# Substitutions in a minibinder against a Helicobacter pylori repeat protein

The target is a tetratricopeptide repeat protein from Helicobacter pylori, or possibly one domain of it.

Target sequence: MLGLCVDWGGVNGREPNPEELVDLGLKSMRLGNVSGKVEDFIRGRKYIEKACELNDGRGCYLLGEFHKSGGGTVKKDLKKAIQYYVKACELNEMFGCLSLVSNSQINKQKLFQYLSKACELNSGNGCRFLGDFYENGKYVKKDLRKAAQYYSKACKLGEQEVCEALKEK

The site lies mostly on target helices, where hydrophobic residues such as L26, L62, F66, F95 and L98 sit among charged and polar ones such as R30, N33, R58 and E65. The binder is a helical minibinder of 84 residues.

Starting sequence: MTREEREAERVVRRAARRMRKYRLSPEERERYLEHLLVFLYGSKNGPEAIRRLVKNYYPKVTNPKVKRLMQEALEDAERAERRR

The predicted pose of the binder on its target:
Amino acid sequence: MLGLCVDWGGVNGREPNPEELVDLGLKSMRLGNVSGKVEDFIRGRKYIEKACELNDGRGCYLLGEFHKSGGGTVKKDLKKAIQYYVKACELNEMFGCLSLVSNSQINKQKLFQYLSKACELNSGNGCRFLGDFYENGKYVKKDLRKAAQYYSKACKLGEQEVCEALKEK
Amino acid sequence: MTREEREAERVVRRAARRMRKYRLSPEERERYLEHLLVFLYGSKNGPEAIRRLVKNYYPKVTNPKVKRLMQEALEDAERAERRR
């Protein structure tokens, strides 16, 4: 009959927003580091998982870190880490994109596909890093015209530092 | 330097290079430091890396939340070392 939301026991206010879920997750992880109790790490991971489920880029990035290092009681799994970094980058979380571009184990063709998809999904940071590739000739032939096109899109998507760099001509 | 100290120095050096190479904004740097502190607790060379990270960056951090986290991280690292 009531397949609706299940109350969390006595909650009369609003549920935590994704940013609050990330903060709760980090606090729980800190408590786990001090206490040594596995339930503190599990609770922290579950808060972060919920944040990522609600499309919080920081939450997705942190899940990527857990899978990279085995934190939050998950097994180390680099393929899952990359999947979460891709989602974080698509959600315009800078550290998701950064973790992809700084990972020497990712095939350059796949890296380009990940950033292109992120930019297509209007991730300003995805577009910013594609611009960097064309500006410096990294993984692609240097092409300042294409770099400017990607930087312009990143600027329009709210990457203010990129806007300022374009004006410095 | 001990092996733990060398490993801790490498962590701090890598963080500095990453923040510089990718031109992180002041706010992005402070978020990065926040996340790095959390993961250093669970690491093999965590306490020494935390001490070095706080020494290098505490004077530069402006966000009160991050400053408080650094103070707490340092205290927790010292407590964890005594329990070993």

Each variant is made from the working design, meaning the best so far, and compared with it. Substitutions are always in the binder. All structures here are computed, and every effect on binding is estimated from those models rather than measured.

## Q71R

What does arginine do at position 71 in helix 4? Predicted binding is essentially unchanged. Neither glutamine nor arginine keeps a contact with the target, so the added charge has no partner there. Q71 stays.

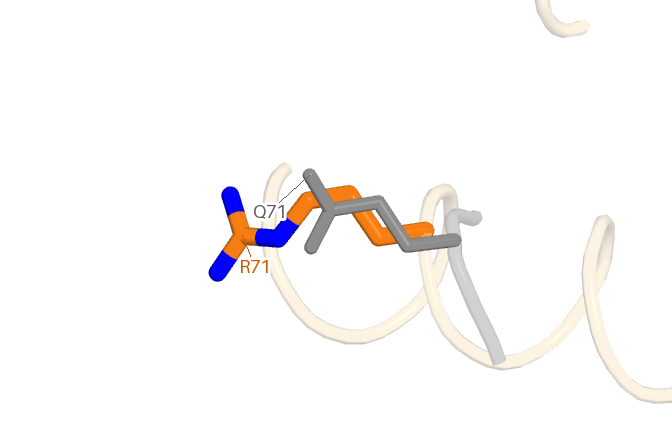
Close-up of Q71R, with the old side chain gray and the new one orange; target residues, blue in these close-ups, are too distant to be drawn here. Here and below, any dashes link polar atoms that lie close in one sampled model; the text goes by what most predictions agree on, which may be fewer bonds.

## Y22W/Y32F

What happens when two tyrosines become other aromatics? Predicted binding is much stronger, and this variant becomes the working design.

In helix 1, Y22 lies against target L98, V101, S102 and F129 and makes a backbone hydrogen bond to target R128. The larger W22 rests on target F95 and L98. In helix 2, position 32 loses its hydroxyl but stays on target F95. The binder also shifts: its R18 trades a hydrogen bond to target S102 for a salt bridge with E65, its V38 and F39 reach target L62 and S69 respectively, and its K21 leaves the like-charged target K138.

Better hydrophobic cover of target F95 is a plausible cause, but neither substitution can be credited alone.

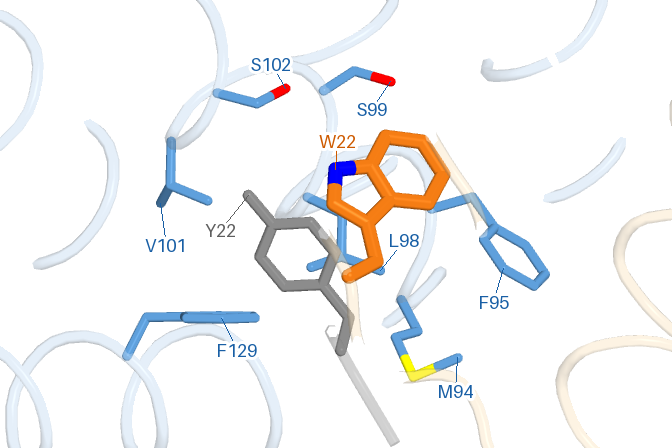
Y22W among target residues including F95, L98, S102 and F129.

## L69V

How does valine fare at position 69 in helix 4? Computed binding goes down sharply. L69 only grazes target L26, yet with valine the binder cannot be placed reliably. So slight a contact does not explain the result, though the shorter, beta-branched valine may support the helix less well. L69 is retained.

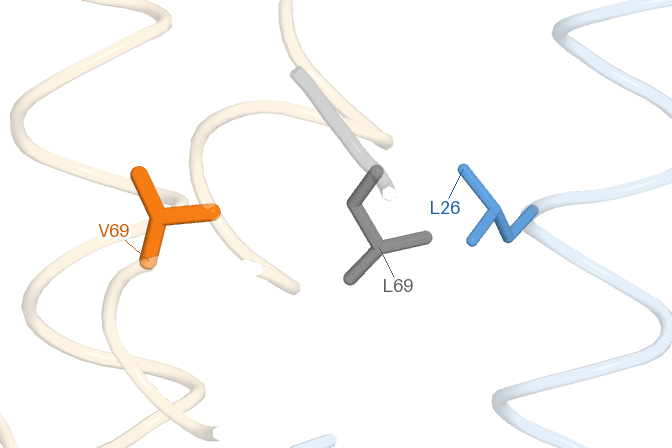
L69V near target L26, with the variant overlaid on the earlier design's pose.

## D76L

What follows from leucine at position 76 in helix 4? Predicted binding is weaker. In the working design, D76 forms a salt bridge with target R30. Leucine touches that arginine but cannot complement its charge, which probably accounts for the loss. D76 stays.

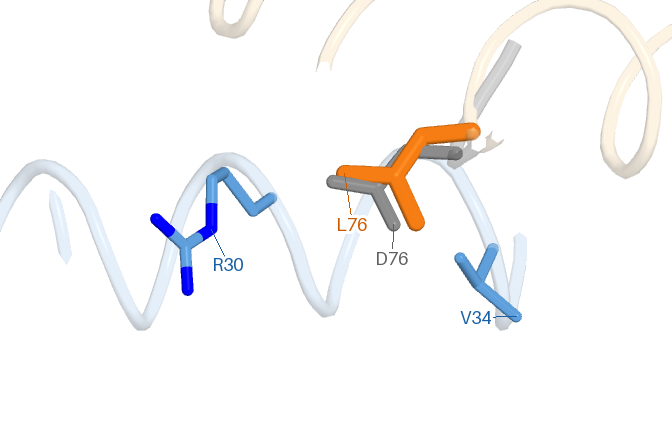
D76L with target R30 and V34.

## E34R

What does reversing a charge in helix 2 do? It is predicted to impair binding severely. E34 makes only marginal contact with target R58. The new arginine gains a salt bridge with target D23, but also brings positive charge close to R58. That repulsion may outweigh the new pairing, and E34 is kept.

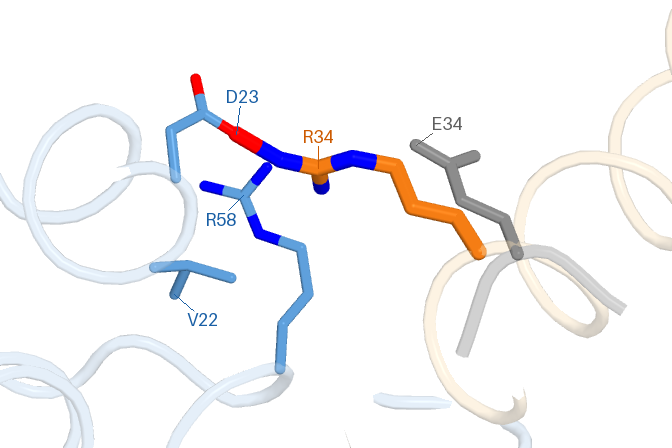
E34R with target V22, D23 and R58.

## H35E/V38Q

How do glutamate and glutamine fare on the contact face of helix 2? The pair is disfavored by the calculation and is dropped.

H35 sits against target R58, Y61 and F95, while glutamate forms a salt bridge with R58 but loses Y61. V38 touches target L26 and L62, while glutamine keeps only L26. The ring and the compact hydrophobic side chain seem to fit this surface better, although their separate contributions are unknown.

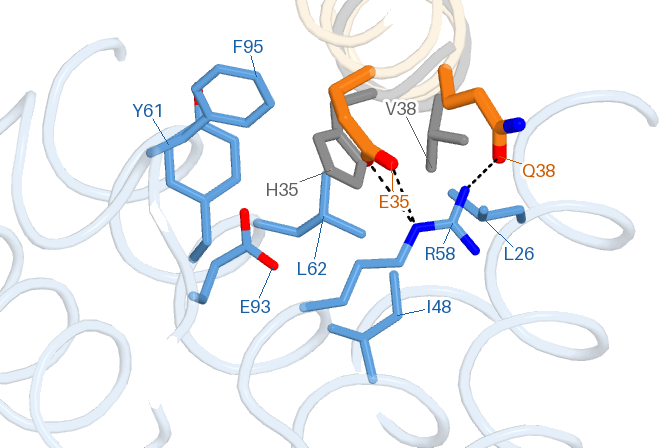
H35E/V38Q with target residues including L26, R58, Y61, L62 and F95.

## Y41P/G42P

What is the effect of adjacent prolines late in helix 2? Predicted binding is greatly reduced. Y41 lies against target L26, M29 and R30, and G42 makes a hydrogen bond between its backbone and that of target G72. Neither proline holds a target contact. Proline lacks an amide hydrogen and restricts the backbone, so the pair probably distorts this segment as well as removing the aromatic ring. The working design stands.

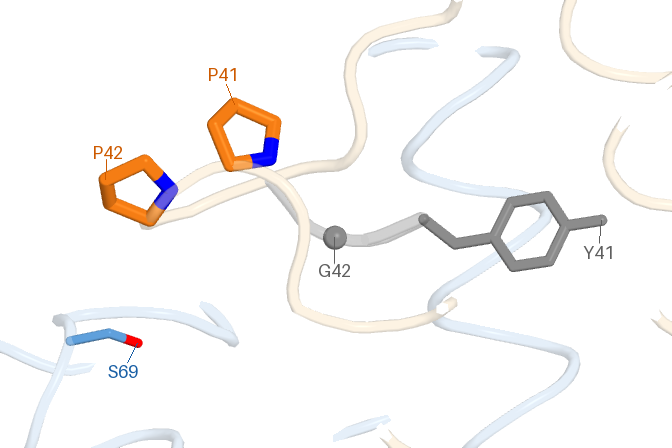
Y41P/G42P with target S69, the old binder overlaid on the new pose.

## E30D/N56R

What comes of a shorter acid in helix 2 and an arginine in helix 3? Computed binding goes up, and both substitutions enter the working design. Neither position has a lasting target contact before or after, and binder R83 loses its contact with target S35. The contacts do not explain the gain.

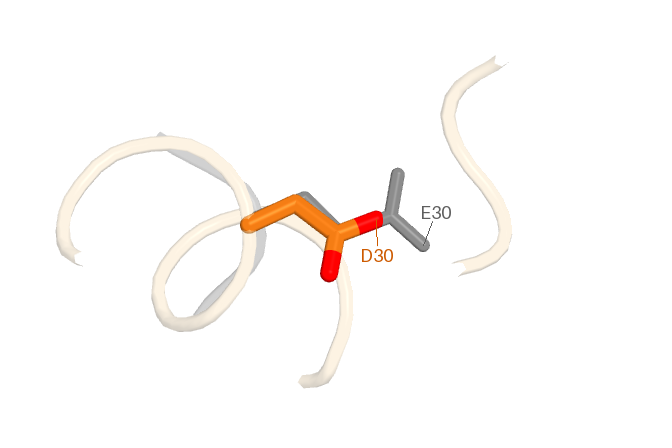
Close-up of E30D, with no target residue near enough to be drawn.

## W22E/Y41R

What if two aromatic residues become charged? Predicted binding is much weaker, and the variant is set aside. W22 covers target F95 and L98 and hydrogen-bonds to S102, while Y41 contacts target L26, M29, R30 and N33. With both replaced, no reliable binding arrangement emerges. Glutamate would face a hydrophobic patch and arginine would approach the positive target R30, so either could be responsible.

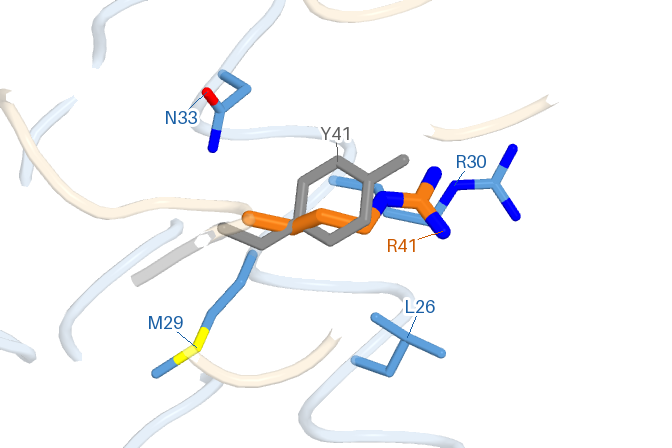
Y41R with target L26, M29, R30 and N33, the variant overlaid on the earlier design's pose.

## F39W/E72N

How does tryptophan in helix 2 combine with asparagine in helix 4? Computed binding goes down steeply, so neither is kept.

Like F39, tryptophan contacts target E65, F66 and S69, and it adds a hydrogen bond to the E65 backbone. N72 touches target R30 without the salt bridge that E72 makes, and binder Y41 loses its backbone hydrogen bond to target N33. The bulkier ring, the shorter neutral side chain or both may be at fault.

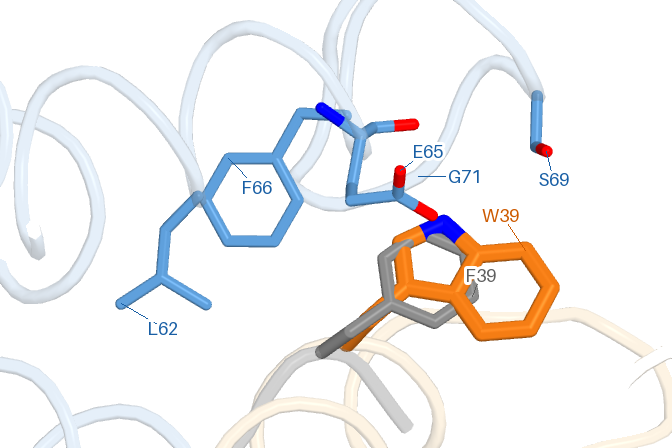
F39W with target L62, E65, F66, S69 and G71.

## E28I/P47Q

What do isoleucine in helix 2 and glutamine in helix 3 bring? Predicted binding is about the same. Isoleucine keeps the contact of E28 with target M94, adds target F95 and removes a negative charge near target E161. Position 47 touches target N33 either way. The chemistry looks helpful but yields no net gain, and the pair is not adopted.

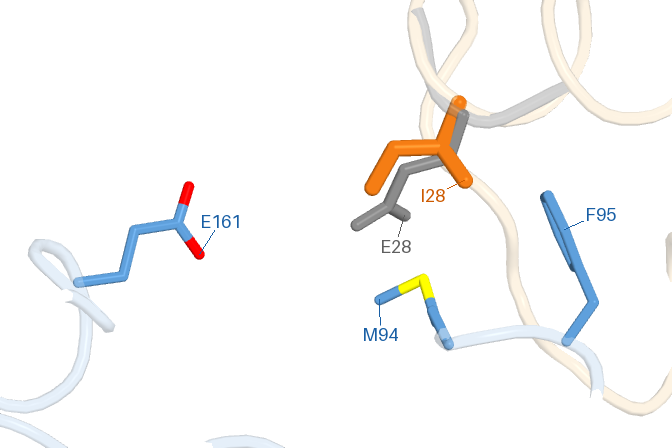
E28I with target M94, F95 and E161.

## Y57F

Does removing a hydroxyl in helix 3 matter? Computed binding holds level. Neither ring has a persistent target contact. Binder R18 loses its hydrogen bond to target Y61, apparently at little cost. Y57 stays.

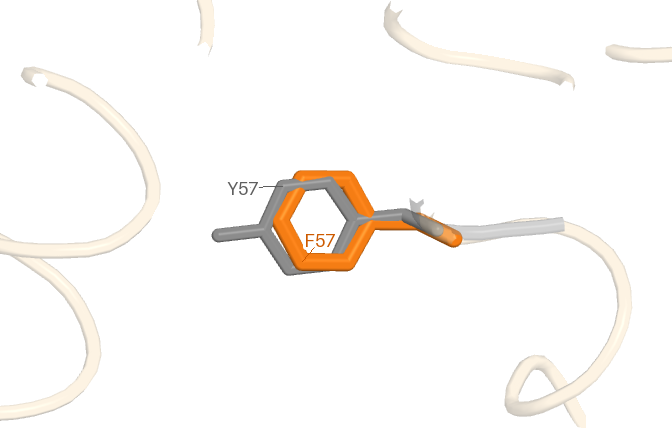
Close-up of Y57F, with no target residue near enough to be drawn.

## R31I

How does isoleucine compare with arginine at position 31 in helix 2? The calculation has no clear preference. Both rest on target F95, suggesting that this contact depends on the hydrocarbon part of the side chain more than on charge. Binder E34 gains a salt bridge with target R58 without an overall benefit, and R31 remains.

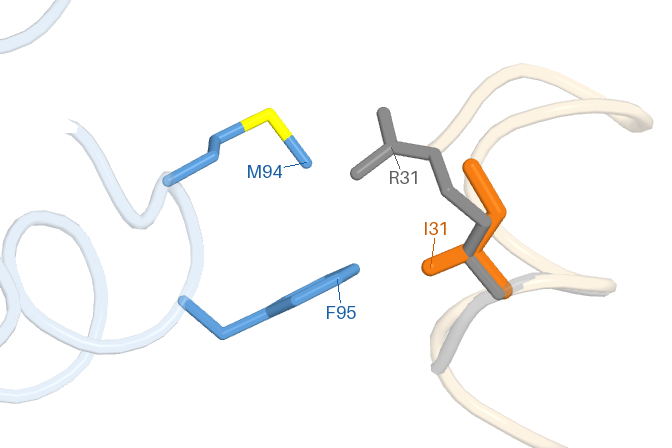
R31I with target M94 and F95.

## P47L

What does leucine do in place of proline in helix 3? Predicted binding is improved, and P47L joins the working design. Both residues touch target N33, while binder Y41 and R83 lose some packing, so the contacts offer no clear explanation. Leucine may suit the local helix or surface better. Simply removing proline may not suffice, since the variant containing P47Q shows no gain.

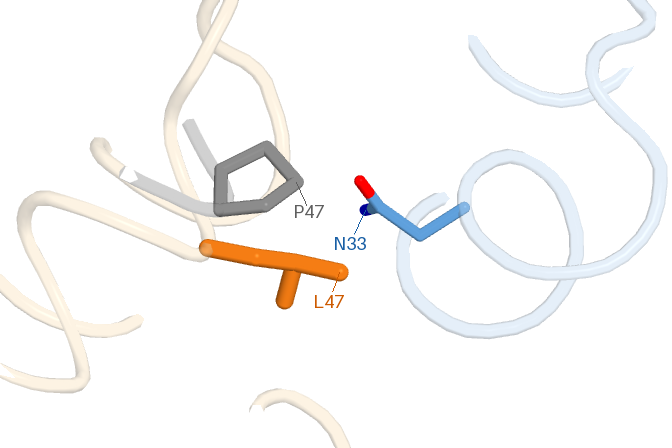
P47L beside target N33.

## K21V

What happens with valine at position 21 in helix 1? Predicted binding is effectively unchanged. Lysine only brushes target S102 and valine makes no lasting contact, so little seems to be at stake. K21 is retained.

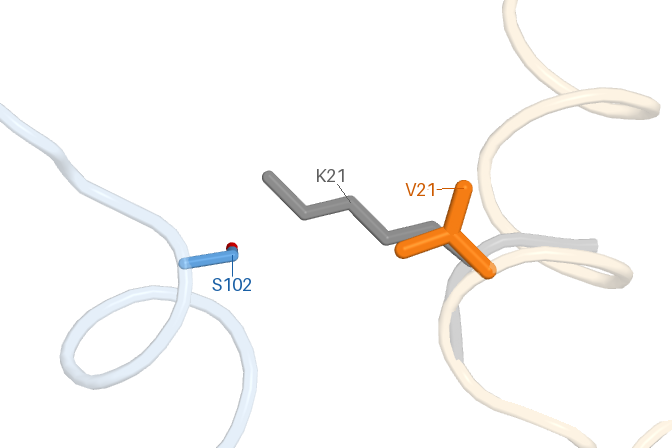
K21V near target S102.

## R18Q/E72Q

What if a charge in helix 1 and another in helix 4 both become glutamine? Computed binding stays about where it is, and the working design stands.

R18 hydrogen-bonds to target Y61 and pairs with E65, but also sits near the positive target K68. Q18 merely skims target S102, so attraction and repulsion may disappear together. Q72 replaces the salt bridge to target R30 with a hydrogen bond and packing, which suggests that a neutral polar partner can serve here.

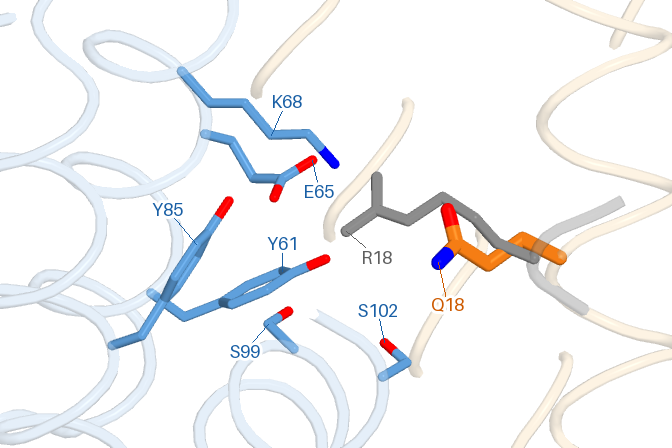
R18Q with target residues including Y61, E65, K68 and S102.

## R31M/L69Y

How do methionine in helix 2 and tyrosine in helix 4 fare together? The pair is strongly disfavored by the calculation and is discarded. R31 lies on target F95 and L69 lightly touches target L26, whereas the variant has no dependable placement on the target. Because position 31 tolerates isoleucine and L69V also unsettles the complex, suspicion falls on L69Y, though this variant does not isolate it.

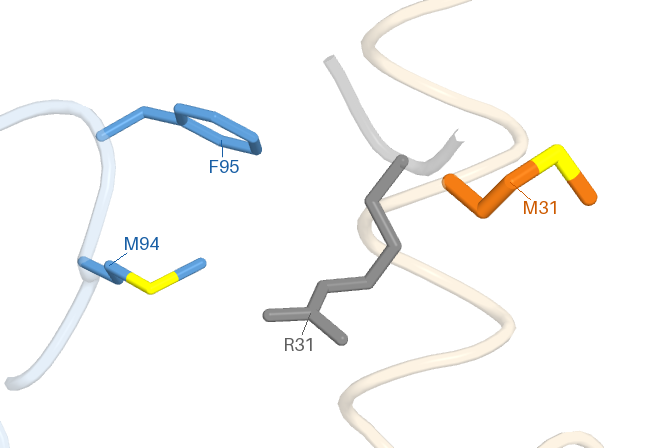
R31M with target M94 and F95, the variant overlaid on the earlier design's pose.

## Y41D/D76W

What results from aspartate in helix 2 and tryptophan in helix 4? Predicted binding is reduced, and neither is carried forward.

D41 keeps the tyrosine's contacts with target L26, R30 and N33 and adds a salt bridge to R30. W76 gives up the aspartate's salt bridge and spreads over target R30, L31 and V34. The new contacts apparently do not make up for losing the ring at 41, the acid at 76 or both.

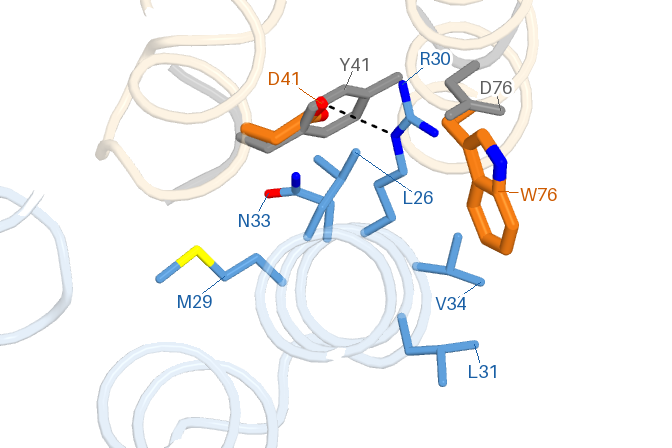
Y41D/D76W with target residues including L26, R30, L31, N33 and V34.

## The final design and what the target wants

The best design overall carries Y22W/E30D/Y32F/P47L/N56R. Its predicted binding is much stronger than that of the starting design, and its interface is modelled with confidence.

Final sequence: MTREEREAERVVRRAARRMRKWRLSPEERDRFLEHLLVFLYGSKNGLEAIRRLVKRYYPKVTNPKVKRLMQEALEDAERAERRR

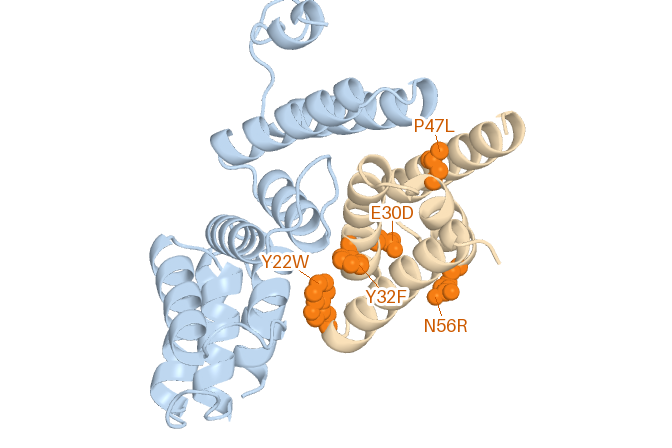
The final complex, with the target pale blue, the binder pale orange and side chains that differ from the start as orange spheres.

The predictions favor a binder that surrounds target F95 with aromatic and hydrocarbon groups: W22 and F32 together, supported by L24 and by arginine or isoleucine at 31. Along binder helix 2, they favor keeping H35 against target R58 and Y61, the small hydrophobic V38 on target L26 and L62, the rings of F39 and Y41, and G42 with its backbone bond to target G72.

Target R30 is best met by an acid at binder position 76 and by glutamate, or perhaps glutamine, at 72. Leucine is favored at binder positions 47 and 69, as is the D30/R56 pair, for reasons the contacts do not reveal.

The predictions argue against arginine at binder position 34 near target R58, paired prolines at 41 and 42, and charges replacing the rings at both 22 and 41. An extra salt bridge or hydrogen bond does not ensure stronger computed binding, especially when it comes with lost packing or a nearby like charge.